Interviewer: The target is a YbjN domain-containing protein from Cyanophyceae.

Target sequence: MKQVLDQVIEFFEKENWQFSKIEDDSALQTAFTSDQGTWLCFAQAVENEATTRFFFYSVFPMKAQDHHLEIAEFITRVNYGLSIGNFEFDFSDGEIRFKTSIDITEDGFGLATIERLVYTNVLMMDRYFLGLMDVFIGKKLPVQAINTVEGSCENMMIPTTYNSPPISST

Starting binder: MTAEEFQQNFIDTVMELMGEGGSDEVFEAIKALDFKKTDPESDEFEEFLENLVDDETLRIKMKSLMRLLNRYFGN

Backbone model:
Amino acid sequence: MKQVLDQVIEFFEKENWQFSKIEDDSALQTAFTSDQGTWLCFAQAVENEATTRFFFYSVFPMKAQDHHLEIAEFITRVNYGLSIGNFEFDFSDGEIRFKTSIDITEDGFGLATIERLVYTNVLMMDRYFLGLMDVFIGKKLPVQAINTVEGSCENMMIPTTYNSPPISST
Amino acid sequence: MTAEEFQQNFIDTVMELMGEGGSDEVFEAIKALDFKKTDPESDEFEEFLENLVDDETLRIKMKSLMRLLNRYFGN
């Protein structure tokens, strides 16, 4: 069986992402750049006796020295609506990150799963990046920042009931 | 947060990542940058980072922070 990180490397090479190996080759580091900003990303595989757990992280580029409760409110409100992944905030050092992860058992993954988890991750950080920055610098309250981010997209798509994905029509 | 506070957070982040390998020369070079006149996308800035810091991870982070500084406080 190919190691999970070897498949992540194959994905990065396919997508022409530059990366480096870190932590004695147990993790990979890369960066993602969008129109909104640039941030470091990490891919990590943690093995136990029965499974491998894959994690991908997008890390907000600055640690919060202030506004901790406002940041916590922002990410809590955003996370509630997410289907895959979540923001995390470490109150001890001010680190903010977005995590996607999966438990990998025998034959249940490949490049397509890695691609989905990686791109879901970076696109979600991208979507909320400036809203999070506005809260981080104290320019907006959490609800205001979220409304700005989500209001920009909401004219095109109105979520249906709780039983259906917004884009599924079957 | 002001531009000066953002710049100080940037400097603090860089120095923390360098640990005991951080130097007064790195600190003074970053502090002396005119962030309002620095283009983070320029070859000149890339060369500045390459001459200042050997660690590629740290250079990526410094470039990321400079882009944010310019976006929120630049010209």

Designer: Every structure and binding outcome here is a computed prediction, not a measurement.

Interviewer: What does Ser64Leu do in the binder's fourth helix?

Designer: Computed binding goes down. Ser64 lies against the target's Thr38 and hydrogen-bonds to its backbone. Leucine's side chain cannot make that bond and may be too bulky, though this candidate has no reliable pose to inspect. Serine stays.

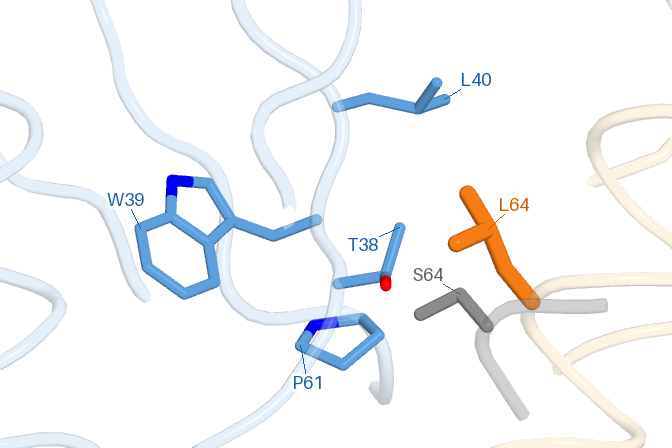
Ser64Leu overlaid on the earlier pose near Thr38, Trp39, Leu40 and Pro61, with the old side chain gray, the new one orange and target residues blue. The close-ups each come from a single predicted structure, whose polar contacts are dashed; the text goes by what most predictions agree on, which may be fewer bonds.

Interviewer: And Lys61His, in the same helix?

Designer: Computed binding goes up, making this the best design so far. Lysine touches the target's Pro61 and hydrogen-bonds to its backbone. Histidine still touches Pro61, but also rests on Thr38 and bonds to that backbone instead. A compact polar ring seems to suit this spot. The binder's Leu17 also gains contact with the target's Leu40.

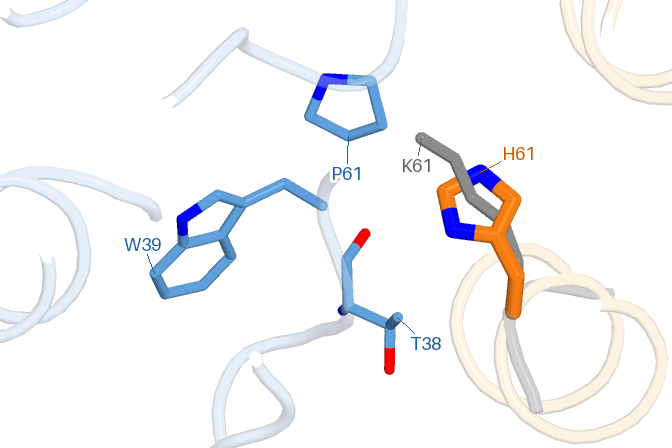
Lys61His near the target's Thr38, Trp39 and Pro61, with the old binder overlaid on the new pose.

Interviewer: What about Glu16Asp, in the first helix?

Designer: Computed binding holds steady. Both acids form a salt bridge with the target's Lys63, so charge probably matters more than length. We keep glutamate.

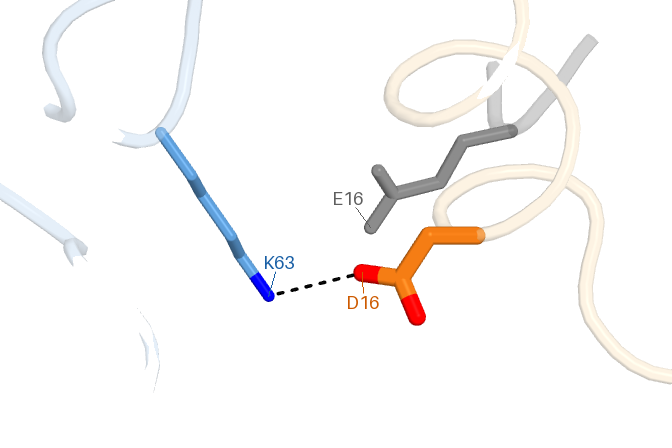
Glu16Asp beside the target's Lys63.

Interviewer: What happens with Tyr72Phe, near the binder's end?

Designer: There is little change in computed binding. Removing the hydroxyl costs a hydrogen bond to the target's Asp134 and contact with Lys139, but the ring stays on Met133 and Ile137 and picks up Leu130. Hydrophobic packing may be its main job. Tyrosine remains.

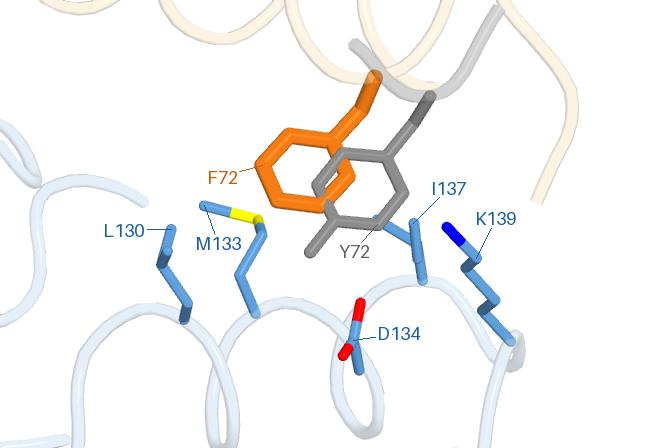
Tyr72Phe with the target's Leu130, Met133, Asp134, Ile137 and Lys139.

Interviewer: How do Phe6Leu and Asn9Asp fare together?

Designer: Computed binding drops, and the pose shifts. Phe6 nestles against the target's Met62 and Ile137, whereas leucine only grazes Met62 and Met133. Asp9 still touches Met62 but lacks asparagine's hydrogen bond to the target's Lys63 backbone. Either loss could be responsible, and neither swap is kept.

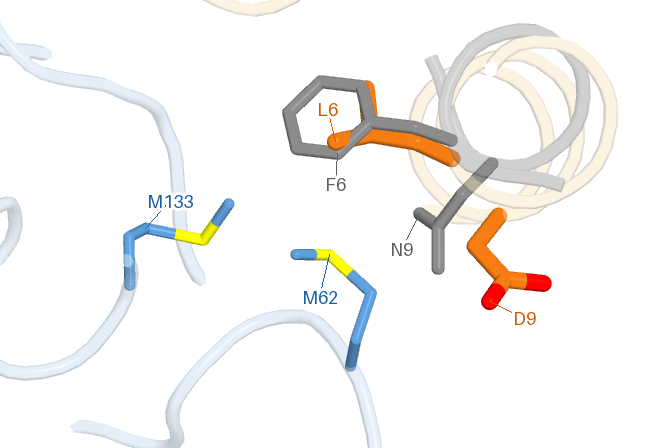
Phe6Leu and Asn9Asp near the target's Met62 and Met133, with the old binder overlaid on the new pose.

Interviewer: And Ile60Glu, back in the fourth helix?

Designer: Computed binding goes up sharply, and this becomes the best design so far. Isoleucine rests on the target's Thr33, while glutamate just brushes Thr38. Those contacts don't explain the gain.

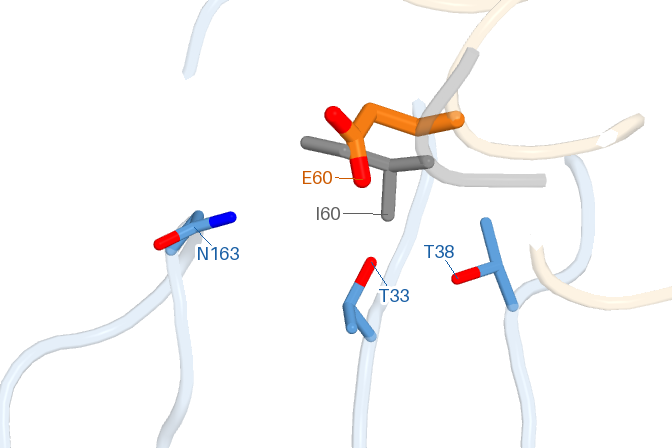
Ile60Glu with the target's Thr33, Thr38 and Asn163.

Interviewer: What comes of Phe6Trp with Glu16Tyr?

Designer: A steep fall in computed binding, with no dependable pose. Tryptophan may crowd the space by the target's Met62 and Ile137, and tyrosine cannot keep the salt bridge to Lys63. The effects can't be separated, and both swaps are dropped.

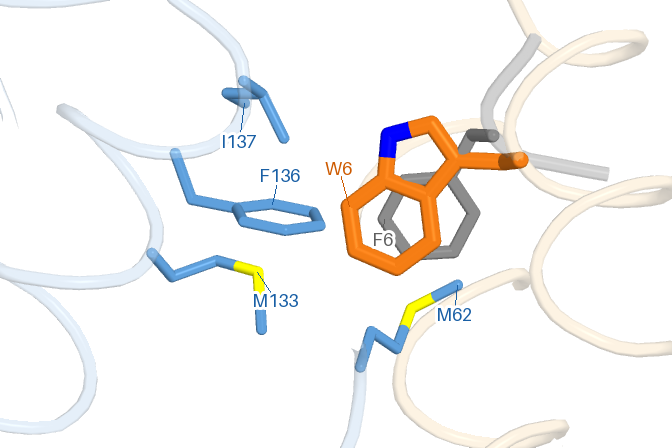
Phe6Trp with the target's Met62, Met133, Phe136 and Ile137.

Interviewer: And Phe6Asn with His61Phe?

Designer: Computed binding goes down a long way. Asn6 has no lasting target contact, while Phe61 leaves the target's Pro61 for Ala31 and Leu40. The binder shifts, losing Met1's hold on the target's Ile137 and Asn9's bond to the Lys63 backbone. New hydrophobic contacts from the binder's Leu68 and Phe73 apparently don't compensate, so we discard the pair.

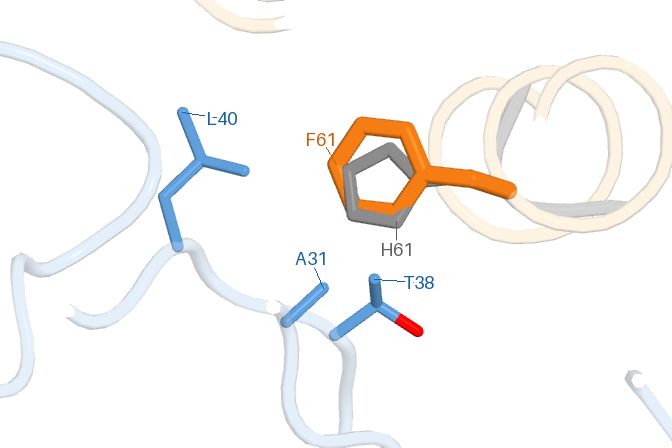
His61Phe near the target's Ala31, Thr38 and Leu40, with the old binder overlaid on the new pose.

Interviewer: What about Gln8Arg and Leu17Glu, both in the first helix?

Designer: Computed binding climbs substantially, so both enter the best design so far. Neither glutamine nor arginine at position 8 steadily touches the target. Glu17 retains leucine's contact with the target's Leu40 but approaches the like-charged Glu95, which hardly explains a gain.

Elsewhere, the binder's Phe6 gains the target's Met133, and Phe10 settles onto Pro61 and Met62. The binder's Met1 releases Ile137, and His61 leaves Pro61. Better seating of the two phenylalanines may be the benefit, though neither swap can be credited alone.

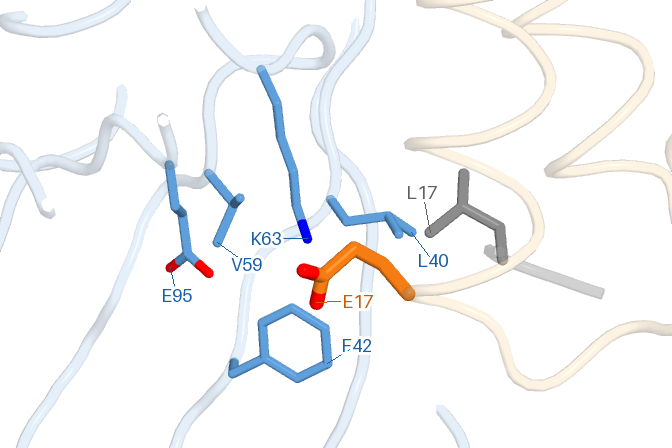
Leu17Glu with the target's Leu40, Phe42, Val59, Lys63 and Glu95.

Interviewer: What if Glu17Lys is paired with His61Phe?

Designer: Computed binding falls heavily, and the pair is set aside. Lys17 keeps the target's Leu40 and removes the like-charge pairing with Glu95. His61 lies along the target's Thr38, Trp39 and Leu40, whereas Phe61 touches Thr38 and Pro61. The new contacts of the binder's Phe6 and Phe10 vanish as Met1 returns to Ile137, which may outweigh any relief from repulsion.

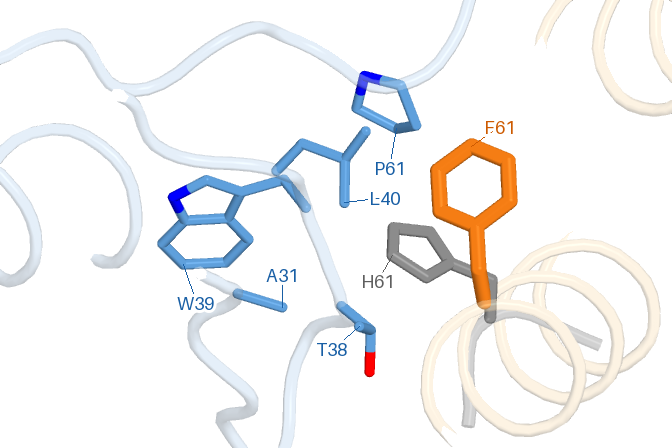
His61Phe with the target's Ala31, Thr38, Trp39, Leu40 and Pro61.

Interviewer: And Glu17Asp with Glu56Ser?

Designer: Computed binding stays about level. Asp17 loses the target's Leu40 and remains near Glu95, suggesting that the Leu40 contact is dispensable. Position 56, in the fourth helix, has no consistent target contact with either residue. Both glutamates stay.

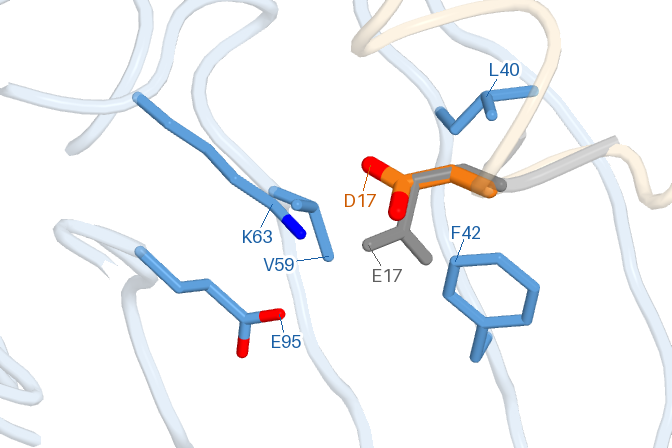
Glu17Asp with the target's Leu40, Phe42, Val59, Lys63 and Glu95.

Interviewer: How about Asn9Leu with His61Trp?

Designer: That sends computed binding far down. Leu9 keeps the target's Met62 and adds Gln65 and Phe136, but forfeits the bond to the Lys63 backbone. Trp61 keeps Thr38 and Leu40 but loses Trp39. Again the binder's Phe10 comes off the target and Phe6 leaves Met133. Either larger side chain might disturb the fit, and neither is retained.

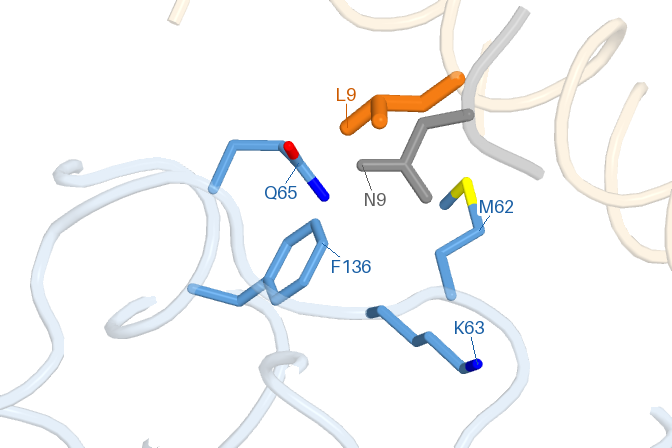
Asn9Leu with the target's Met62, Lys63, Gln65 and Phe136.

Interviewer: What does Glu56Val do alone?

Designer: Computed binding goes down markedly. Glutamate has no regular target contact, and valine only skims the target's Gln18, yet the pose shifts and the same Phe6 and Phe10 contacts disappear. Since serine is tolerated alongside Asp17, lost charge seems an unlikely explanation. Valine's branched, hydrophobic side chain may alter how the helix sits. We keep Glu56.

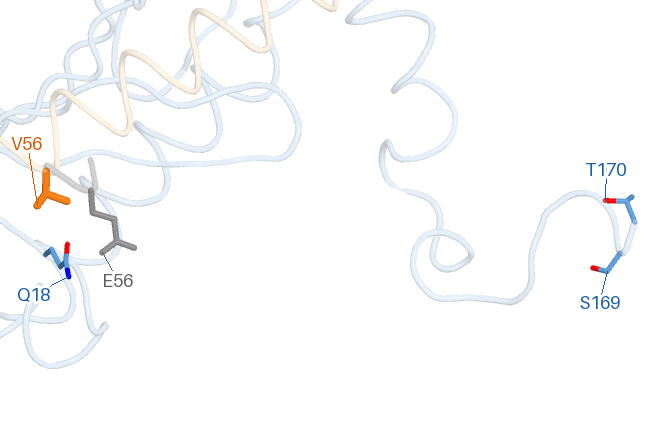
Glu56Val with the target's Gln18, Ser169 and Thr170.

Interviewer: And Val14Thr, in the first helix?

Designer: Computed binding scarcely moves. Valine sits against the target's Pro61, while the similarly shaped threonine lightly touches Pro61 and Leu40. Some polarity seems acceptable, but valine stays.

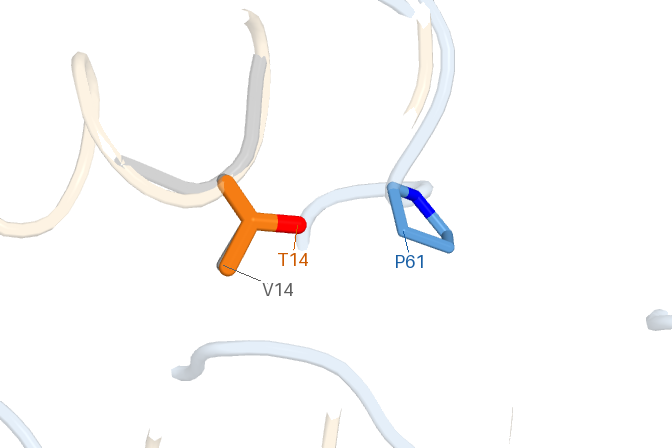
Val14Thr beside the target's Pro61.

Interviewer: What about reversing an earlier swap with Glu60Ile?

Designer: Computed binding is essentially unchanged. Isoleucine rests on the target's Thr38, where glutamate only brushes Thr33 and Thr38. Glutamate's earlier advantage therefore may depend on the rest of the binder. Glu60 remains.

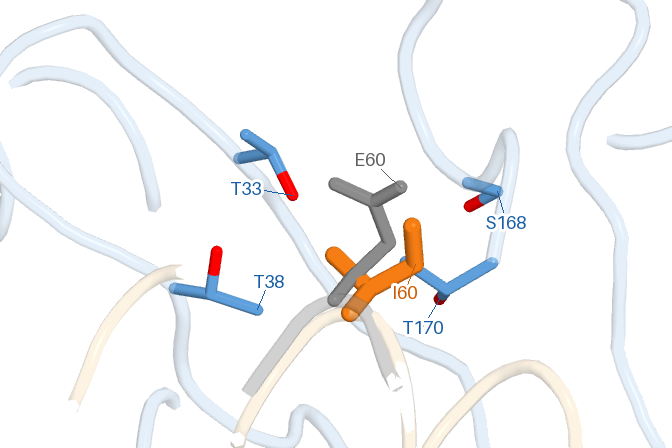
Glu60Ile with the target's Thr33, Thr38, Ser168 and Thr170.

Interviewer: And Phe6His?

Designer: Computed binding plunges, and no trustworthy pose emerges. Phe6 lies against the target's Met62, Met133 and Ile137, a hydrophobic patch that probably suits a smaller, polar ring poorly. This swap isolates position 6, and phenylalanine stays.

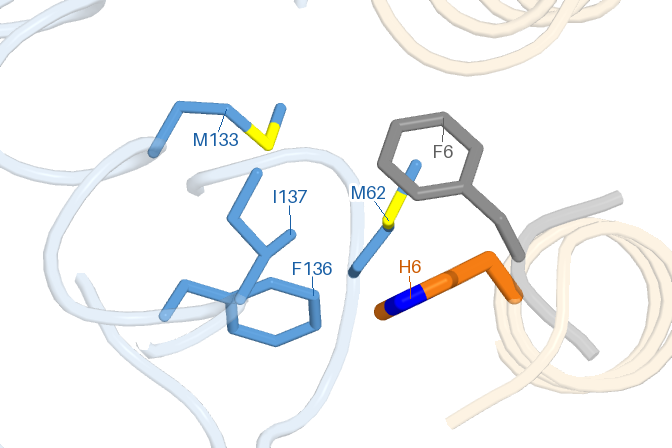
Phe6His with the target's Met62, Met133, Phe136 and Ile137.

Interviewer: Which design is best overall?

Designer: The one carrying Gln8Arg, Leu17Glu, Ile60Glu and Lys61His. Its computed binding is far above the starting binder's, and its interface is confidently predicted.

Final binder: MTAEEFQRNFIDTVMEEMGEGGSDEVFEAIKALDFKKTDPESDEFEEFLENLVDDETLREHMKSLMRLLNRYFGN

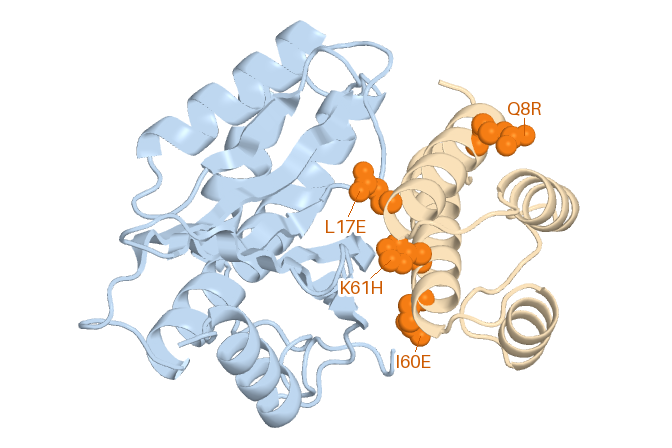
The final complex, with the target pale blue, the binder pale orange and side chains that differ from the start as orange spheres.

Interviewer: What does this target want from a binder?

Designer: The predictions favor hydrophobic packing bordered by polar contacts. In the binder's first helix, that means Phe6 on the target's Met62, Met133 and Ile137, and Phe10 on Pro61 and Met62. Asn9 bonds to the target's Lys63 backbone, and either acid at position 16 pairs with its side chain.

In the fourth helix, they favor His61 along the target's Thr38 to Leu40, a small, polar Ser64 bonding to the Thr38 backbone, and tyrosine or phenylalanine at position 72 against Met133 and Ile137. The binder's Leu68 and Arg71 cover the target's Phe129 and Leu130, though neither is varied. Positions 14 and 60 allow some latitude, and an acid at 17 is tolerated despite the target's nearby Glu95.

The predictions argue against replacing Phe6, putting leucine at 64 or putting valine at 56. Replacing Asn9 or placing larger aromatics at 61 also looks unfavorable, though that evidence comes only from paired swaps.